Client: The target is a carbohydrate kinase PfkB domain-containing protein from a Euryarchaeota archaeon, possibly just one domain of it: MAQAKRFLRVASTEGLLRFTAVVVATLGPRGSAIYSRDGKIRIPRVPPKRVVDVTGAGDAYRAGFYAGLSRGLDLRRCGILGSSVASFVVEAPGTQTHLPTWAQALSRARKFASF

The starting design is a 76-residue minibinder: SLLELLKSLLQELLESAGFSDAEVQIRIKGGKLFPIVFVDPDEEESEEEADERIEKVLEKVEEVAEEFFEKYAEEQ

Co-folded model of the target and the binder:
């Protein structure tokens, strides 16, 4: 409570409390789309070599998306990274058994955008 | 925490809007709040129908977040 009240006071004082909501719709084989006040961005599906087990694809997408955000990438590149990480994860049974390295995720993502 | 309460309120909003599997995260960067919402539209929903529903959800998410923080600013 006190920590949150301090945050609100600082943001209000600077006149800079701003919200930018982002909605990411995952569409399975059709890829994904990202919605914000700036409009809609359609994200292509990064193709896996093969699909064995889609369990964990959503978690993988989110992990790749967040990795892009933490590196300061724009929303489109974050979506492409999310799709790239998911493309590796679906190639083997179970979750977390085929997590790509950063270099691996970039290698597939680079077919769709510069990184 | 206050951010966890906001996350819960947004989750309830998404569930009532028909996105029961939605994932919500709230990030803070550069003095801004970024509610990030992941949803899976119905496969039978047309792209146009999904666009309309998601755009309404986006507007509502921003409204709820703004009202939430205005309420706590007034308590100062």
């Amino acid at each position: 409570m006190a920590q949150a009240k301090r945050f609100l006071r600082v943001a209000s004082t600077e006149g800079l409390l701003r919200f930018t909501a982002v909605v990411v719709a995952t569409l399975g084989p059709r890829g994904s789309a990202i919605y914000s006040r700036d409009g809609k961005i359609r994200i292509p599906r990064v193709p896996p070599k093969r699909v064995v087990d889609v369990t964990g694809a959503g978690d993988a997408y989110r992990a790749g998306f967040y990795a892009g955000l933490s590196r300061g990438l724009d929303l489109r590149r974050c979506g492409i990274l999310g799709s790239s990480v998911a493309s590796f994860v679906v190639e083997a049974p179970g979750t977390q058994t085929h997590l790509p390295t950063w270099a691996q995720a970039l290698s597939r993502a680079r077919k769709f955008a510069s990184f | 925490s206050l951010l966890e309460l906001l996350k819960s309120l947004l989750q309830e909003l998404l569930e009532s809007a028909g996105f029961s599997d939605a994932e919500v995260q709230i990030r803070i960067k550069g003095g801004k709040l970024f509610p990030i919402v992941f949803v899976d539209p119905d496969e039978e929903e047309s792209e146009e129908e999904a666009d309309e529903r998601i755009e309404k959800v986006l507007e509502k998410v921003e409204e709820v977040a703004e009202e939430f923080f205005e309420k706590y600013a007034e308590e100062q």

Where do they meet?

Consultant: The binder's second strand pairs, backbone to backbone, with the target from Arg18 to Thr26. Its first strand reaches the target helix bearing Arg62 and Tyr66, while its second helix runs past the target's Tyr35, Phe19 and Leu8. Every structure and binding outcome here is a prediction from modeled complexes, with nothing measured. Each variant is compared with the working design, initially the starting sequence, and its swaps carry forward only if it does better.

Client: What about arginine in place of Gln25 on the first strand, with isoleucine in place of Val39 on the second?

Consultant: That variant is expected to be a weaker binder. Arg25 still rests against the target's Tyr66, and Ile39 keeps valine's packing and backbone bonds. The binder's Arg27 shifts from Tyr66 to the target's Leu69, but the contacts offer no clear explanation.

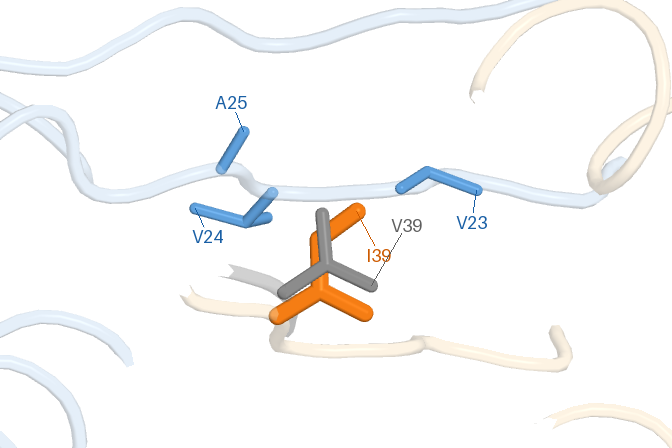
Isoleucine in place of Val39 beside target Val23, Val24 and Ala25, with the old side chain gray, the new one orange and target residues blue. In every panel, a dashed line is a polar contact in that particular model; the text goes by what most predictions agree on, which may be fewer bonds.

Client: Arginine in place of Lys29 on the first strand, and valine in place of Phe38 on the second?

Consultant: Together they are expected to hurt. Position 29 only grazes the target either way. Phe38, however, lies against the target's Val24, Tyr61, Arg62, Phe65 and Tyr66. Valine reaches only Val24 and Arg62, so losing the aromatic neighbors is the likely cost.

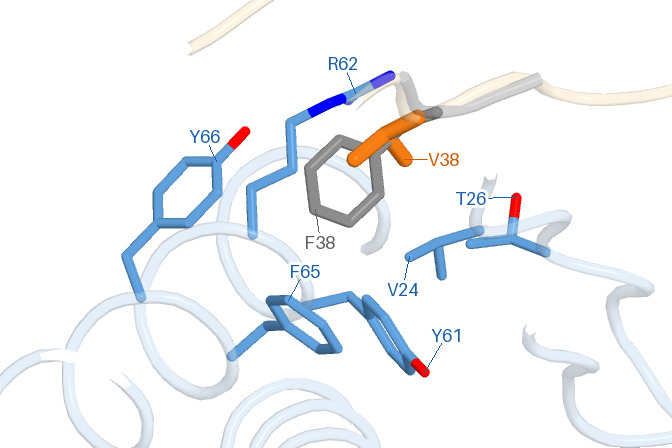
Valine in place of Phe38, with target Val24, Thr26, Tyr61, Arg62, Phe65 and Tyr66.

Client: On the second helix, glutamine in place of both Glu47 and Glu62?

Consultant: Predicted binding is about the same. Position 47 gives up salt bridges to the target's Lys40 and Arg42. Position 62 loses its bridge to Arg37 but adds a hydrogen bond to the target backbone at Phe19. Exposed charge pairs often contribute little, since water competes for them.

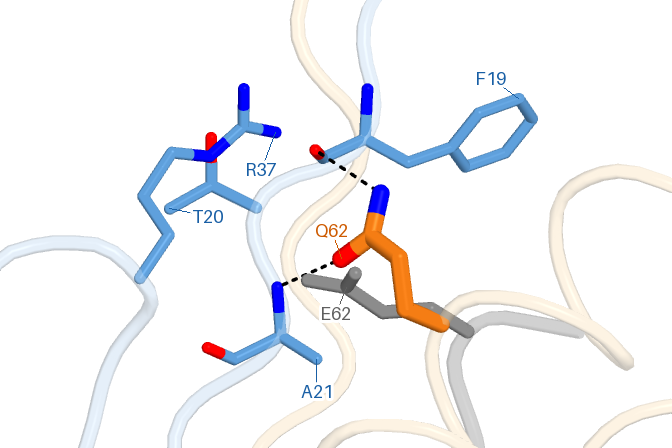
Glutamine in place of Glu62, with target Phe19, Thr20, Ala21 and Arg37.

Client: Tyrosine in place of Phe34, and serine in place of Phe38, both on the second strand?

Consultant: The prediction is a weaker binder. Tyr34 leans on the target's Thr20 just as phenylalanine does. Ser38 hydrogen-bonds to the target's Arg62, but that probably cannot repay the lost burial of a large ring.

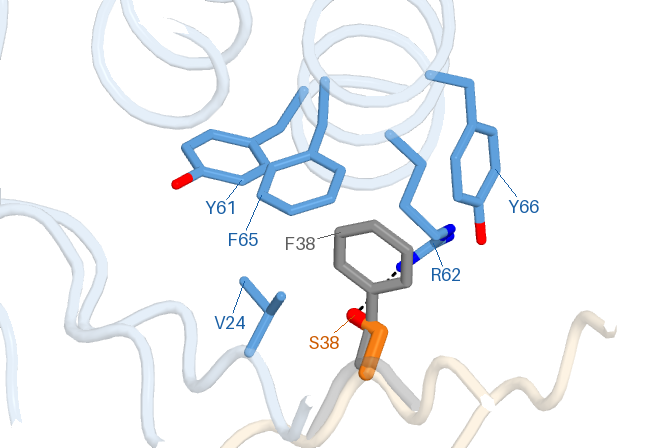
Serine in place of Phe38, with target Val24, Tyr61, Arg62, Phe65 and Tyr66.

Client: Late in the second helix, aspartate in place of Glu66 and histidine in place of Tyr72?

Consultant: No real change is expected. The shorter Asp66 hardly reaches the target's Phe19, and His72 drops tyrosine's contact with the target's Leu8. Both original contacts look dispensable here.

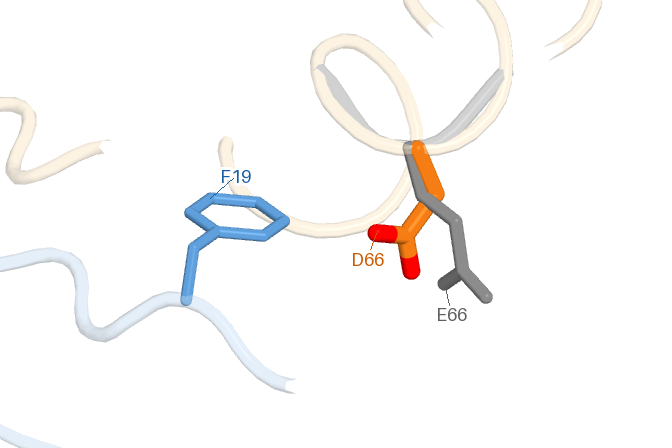
Aspartate in place of Glu66 near target Phe19, with the old binder overlaid on the new pose.

Client: Valine in place of Arg27 on the first strand, with proline in place of Lys32 on the second?

Consultant: This pair is expected to hurt. Arg27 lies against the target's Tyr66 and Lys32 against its Arg18, and neither replacement holds a steady contact. Long side chains may be needed to span those gaps. Proline also fits strands poorly, though neither swap can be blamed alone.

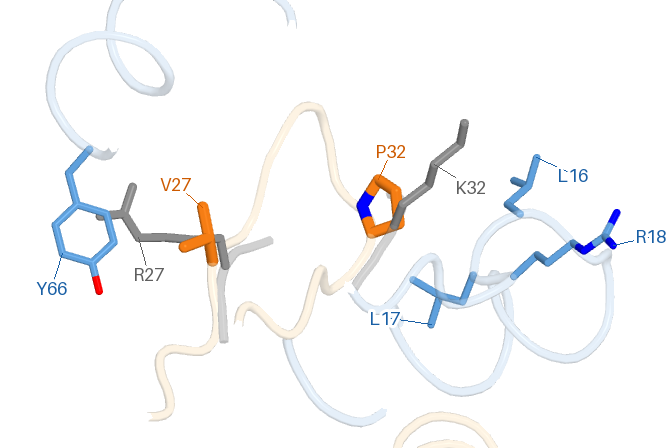
Proline in place of Lys32 and valine in place of Arg27, with target Leu16, Leu17, Arg18 and Tyr66.

Client: Phenylalanine in place of Leu2 on the first helix, and alanine in place of Phe38?

Consultant: A weaker binder is expected. Where Leu2 only brushes the target's Leu8, Phe2 settles against Lys5 and Leu8. But Ala38 retains only the target's Arg62, and a new ring elsewhere apparently cannot make up for that.

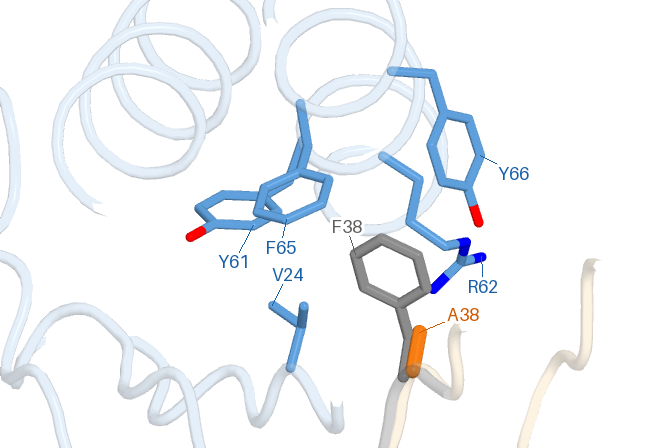
Alanine in place of Phe38, with target Val24, Tyr61, Arg62, Phe65 and Tyr66.

Client: Isoleucine in place of both Leu33 and Val39, along the second strand?

Consultant: Expected binding holds level. Ile33 keeps leucine's contacts with the target's Phe7 and Phe19 and adds Leu17, while Ile39 behaves like valine. Both are hydrophobic and suit a strand. In hindsight, Arg25 looks the likelier liability in the earlier variant with Ile39.

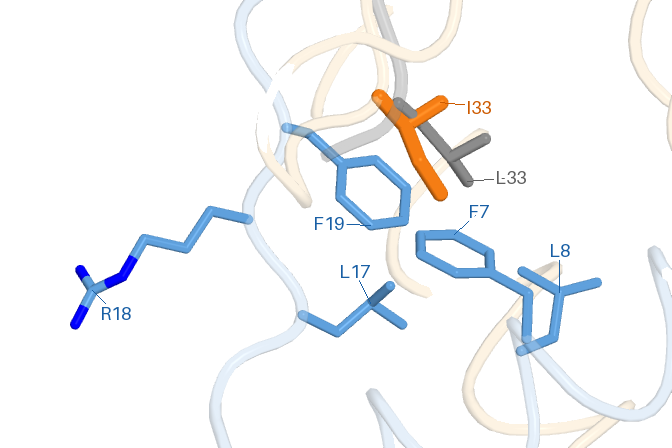
Isoleucine in place of Leu33, with target Phe7, Leu8, Leu17, Arg18 and Phe19.

Client: Asparagine in place of Phe34, and valine in place of Glu62?

Consultant: The pair is expected neither to help nor to hurt. Asn34 trades packing against the target's Thr20 for a hydrogen bond to its backbone. Val62 loses the salt bridge to the target's Arg37 and the hydrogen bond to Ala21, which it now scarcely reaches. Both positions seem tolerant.

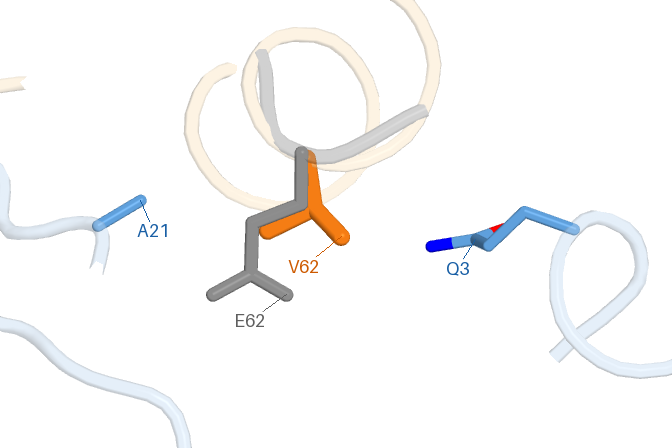
Valine in place of Glu62 with target Gln3 and Ala21, the old binder overlaid on the new pose.

Client: Glutamate in place of Lys32, with aspartate in place of Gln76 at the binder's tail?

Consultant: The prediction hardly moves. Glu32 stays against the target's Arg18 and hydrogen-bonds to Thr20. Asp76 forms a salt bridge with the target's Arg9, which glutamine only skims. Added polar contacts bring no evident gain, and position 32 accepts either charge.

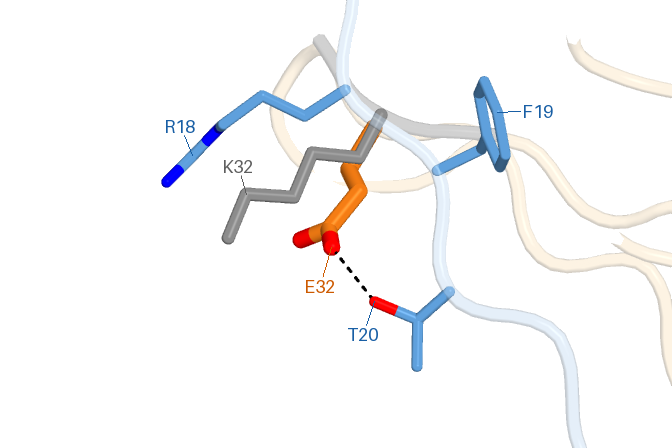
Glutamate in place of Lys32, with target Arg18, Phe19 and Thr20.

Client: Lysine in place of Leu2, and threonine in place of Phe38?

Consultant: These are expected to hurt. Lys2 loses leucine's marginal touch on the target's Leu8. Thr38 meets the target's Val24 and hydrogen-bonds to Arg62 but, like valine, serine and alanine, seems too short to reach the aromatic rings.

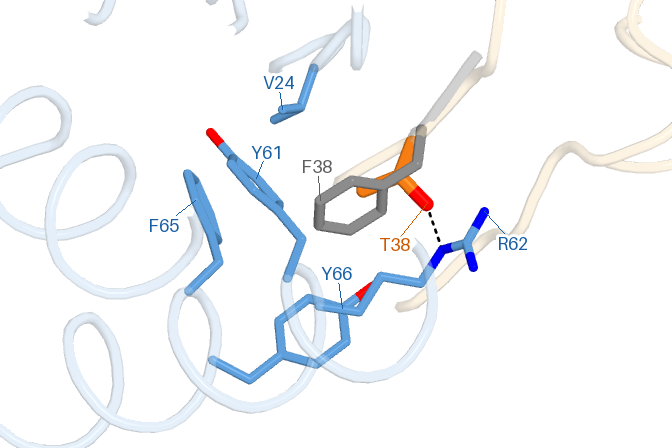
Threonine in place of Phe38, with target Val24, Tyr61, Arg62, Phe65 and Tyr66.

Client: Asparagine in place of Gly31, in the loop before the second strand, and leucine in place of Phe69 on the second helix?

Consultant: This is expected to be a stronger binder, and it becomes the working design. Asn31 rests against the target's Arg18, which glycine hardly meets. Leu69 keeps the target's Leu8 and Leu17 but lets go of Phe19. The binder's Ile28 and Ala73 now reach the target's Ala4 and Ser12, so the smaller side chain may allow closer seating. Either swap could be responsible.

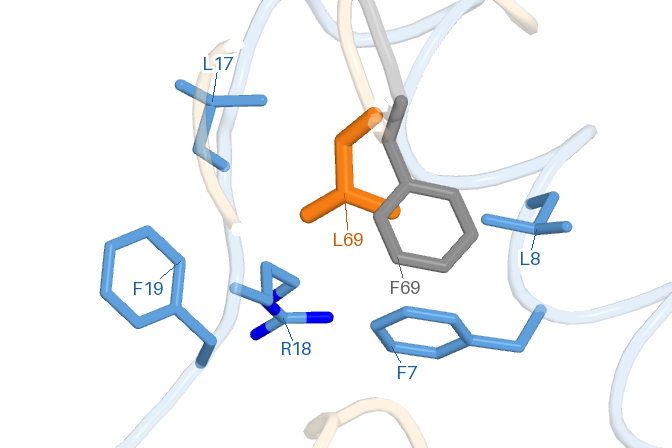
Leucine in place of Phe69, with target Phe7, Leu8, Leu17, Arg18 and Phe19.

Client: From there, alanine in place of Phe38, and lysine in place of Asp40 in the following loop?

Consultant: Expect a much weaker binder. Ala38 loses the ring's packing and only grazes the target's Val24 and Arg62. Lys40 gives up aspartate's hydrogen bond to the target's Thr26, and the binder's Val39 loses a backbone bond there too. This end of the strand pairing may be loosening.

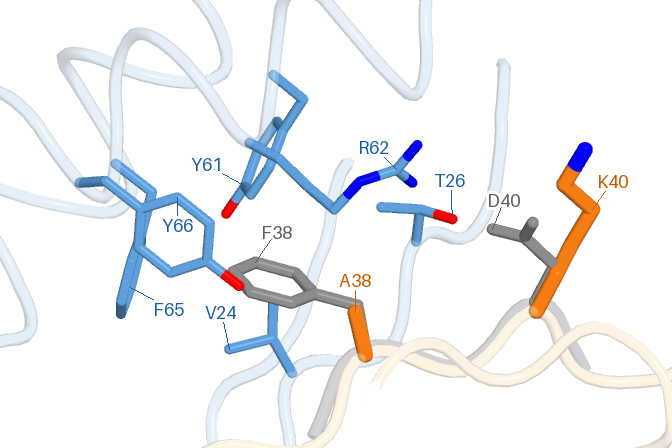
Alanine in place of Phe38 and lysine in place of Asp40, with target Val24, Thr26, Tyr61, Arg62, Phe65 and Tyr66.

Client: Isoleucine in place of Glu43 in that loop, with glutamine in place of Glu47?

Consultant: Binding is expected to stay much as it is. Glu43 only skims the target's Arg30, and isoleucine finds no steady partner. Gln47 again forfeits the salt bridges to the target's Lys40 and Arg42, further suggesting that they matter little.

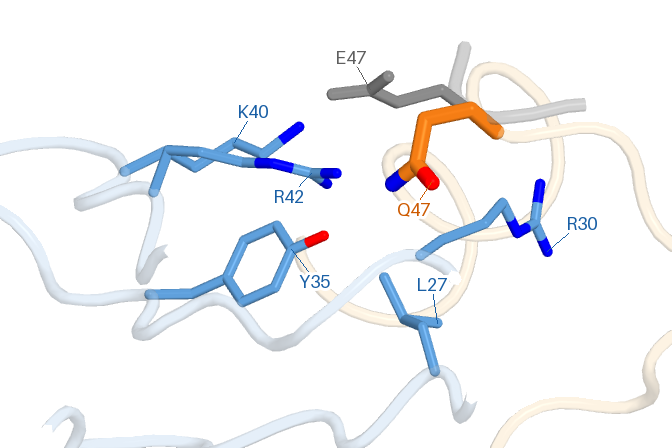
Glutamine in place of Glu47, with target Leu27, Arg30, Tyr35, Lys40 and Arg42.

Client: Valine in place of Phe38, and isoleucine in place of Glu70 on the second helix?

Consultant: That is expected to hurt badly. Position 70 loses only a faint touch on the target's Leu17. Val38 again misses the target's aromatic rings, and the binder's Phe34 comes away from the target's Val22 and Leu69. The disturbance seems to spread along the strand.

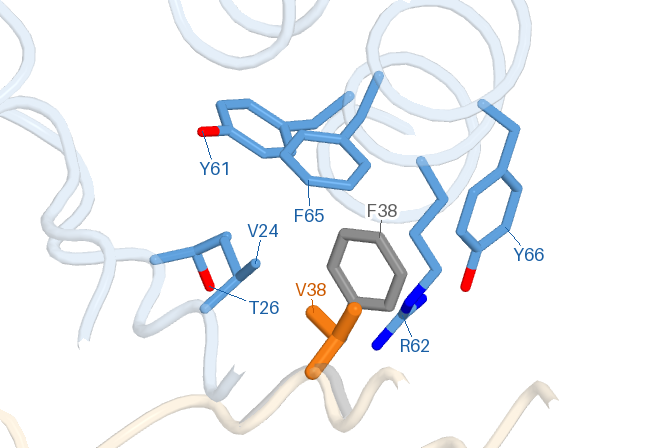
Valine in place of Phe38, with target Val24, Thr26, Tyr61, Arg62, Phe65 and Tyr66.

Client: On the second strand, valine in place of Leu33 and alanine in place of Val37?

Consultant: The variant is expected to be a weaker binder. Both positions keep their backbone bonds, but Val33 no longer reaches the target's Phe7, and Ala37 loses the target's Val23. Strand pairing apparently needs enough hydrophobic bulk alongside it.

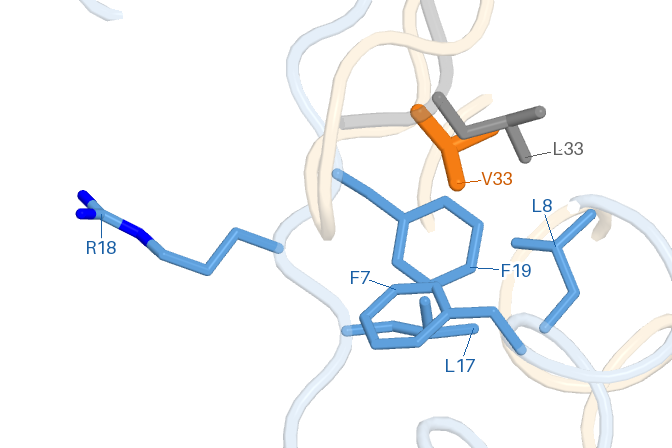
Valine in place of Leu33, with target Phe7, Leu8, Leu17, Arg18 and Phe19.

Client: Valine in place of Glu23 on the first strand, and arginine in place of Glu55 on the second helix?

Consultant: These are expected to help, and both join the working design. The binder's Val23 sits against the target's Arg62, as glutamate does, and valine favors strands. Arg55 lies against the target's Tyr35, which Glu55 scarcely meets, and arginine's flat, charged tip suits an aromatic ring. Both are plausible reasons, but their shares are unknown.

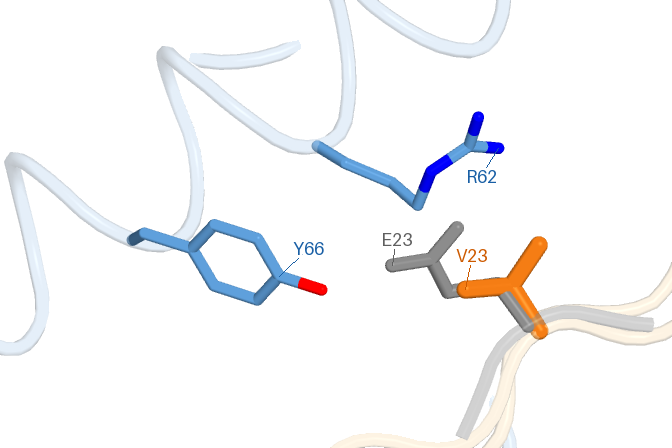
Valine in place of Glu23, with target Arg62 and Tyr66.

Client: Isoleucine in place of Val39, with tyrosine in place of Leu58 on the second helix?

Consultant: No appreciable difference is predicted. Ile39 again mimics valine. Tyr58 keeps leucine's contacts with the target's Ala21, Val23, Tyr35 and Ser36, and hydrogen-bonds to the backbone of Arg37. The binder's Ile54 loses the target's Val23, however, so gains and losses may cancel.

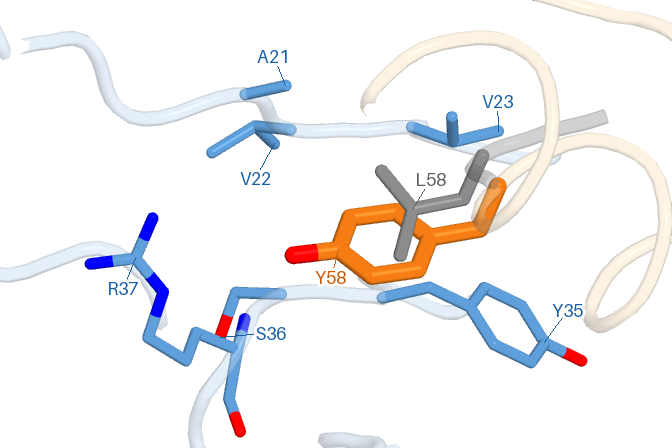
Tyrosine in place of Leu58, with target Ala21, Val22, Val23, Tyr35, Ser36 and Arg37.

Client: Isoleucine in place of Leu33, and serine in place of Glu66?

Consultant: Here a weaker binder is expected. Ser66 largely loses the target's Phe19, and Ile33 reaches Leu17 but misses Phe7. Isoleucine keeps Phe7 in the earlier, neutral variant, so the surrounding residues may decide its fit. Shortening position 66 might also cost more now that the binder lacks Phe69.

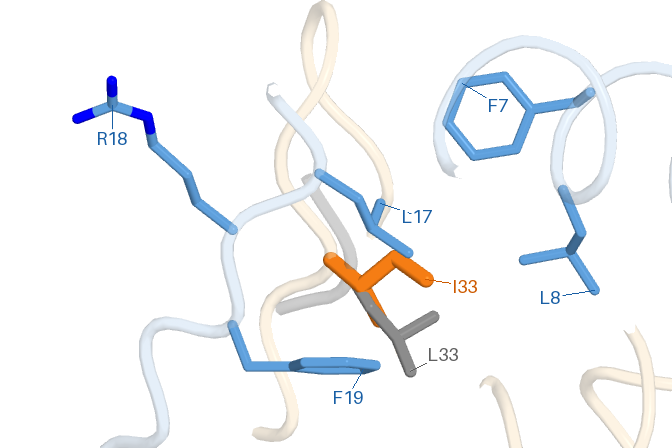
Isoleucine in place of Leu33, with target Phe7, Leu8, Leu17, Arg18 and Phe19.

Client: Which design comes out best overall?

Consultant: The working design, with valine in place of Glu23, asparagine in place of Gly31, arginine in place of Glu55 and leucine in place of Phe69. It is expected to be a much stronger binder than the start, and its interface is predicted with confidence.

Its sequence is: SLLELLKSLLQELLESAGFSDAVVQIRIKGNKLFPIVFVDPDEEESEEEADERIRKVLEKVEEVAEEFLEKYAEEQ

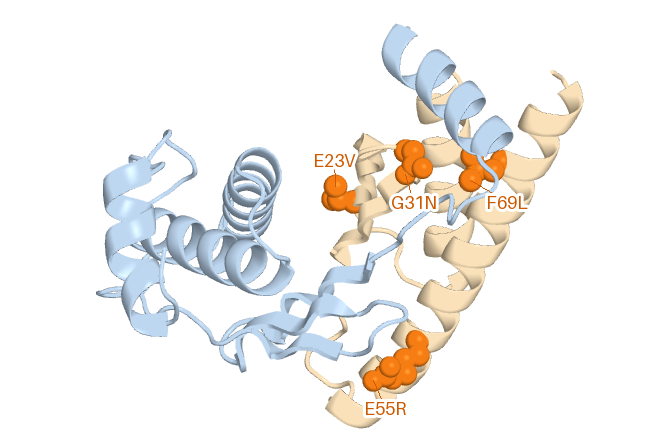
The whole final complex, with the target pale blue, the binder pale orange and side chains that differ from the start as orange spheres.

Client: So what does this target want from a binder?

Consultant: The predictions favor a strand paired with the target from Arg18 to Thr26, through binder positions 33, 35, 37 and 39, and backed by hydrophobic side chains. The clearest preference is phenylalanine at 38, against the target's Val24, Tyr61, Arg62, Phe65 and Tyr66. Every variant with a smaller residue there is expected to be weaker, although each also carries another swap.

They also favor leucine at 33, reaching the target's Phe7 and Phe19, valine at 37, valine or isoleucine at 39, and leucine or tyrosine at 58. Around that core, Asn31 with Leu69 and Val23 with Arg55 are each expected to help as pairs.

The models argue against shrinking the strand's hydrophobic side chains, or relying on a hydrogen bond to replace the ring at 38. Valine at 27 combined with proline at 32 is also disfavored. Salt bridges from binder positions 47, 62 and 76 make little predicted difference, so the packing along the strand deserves priority.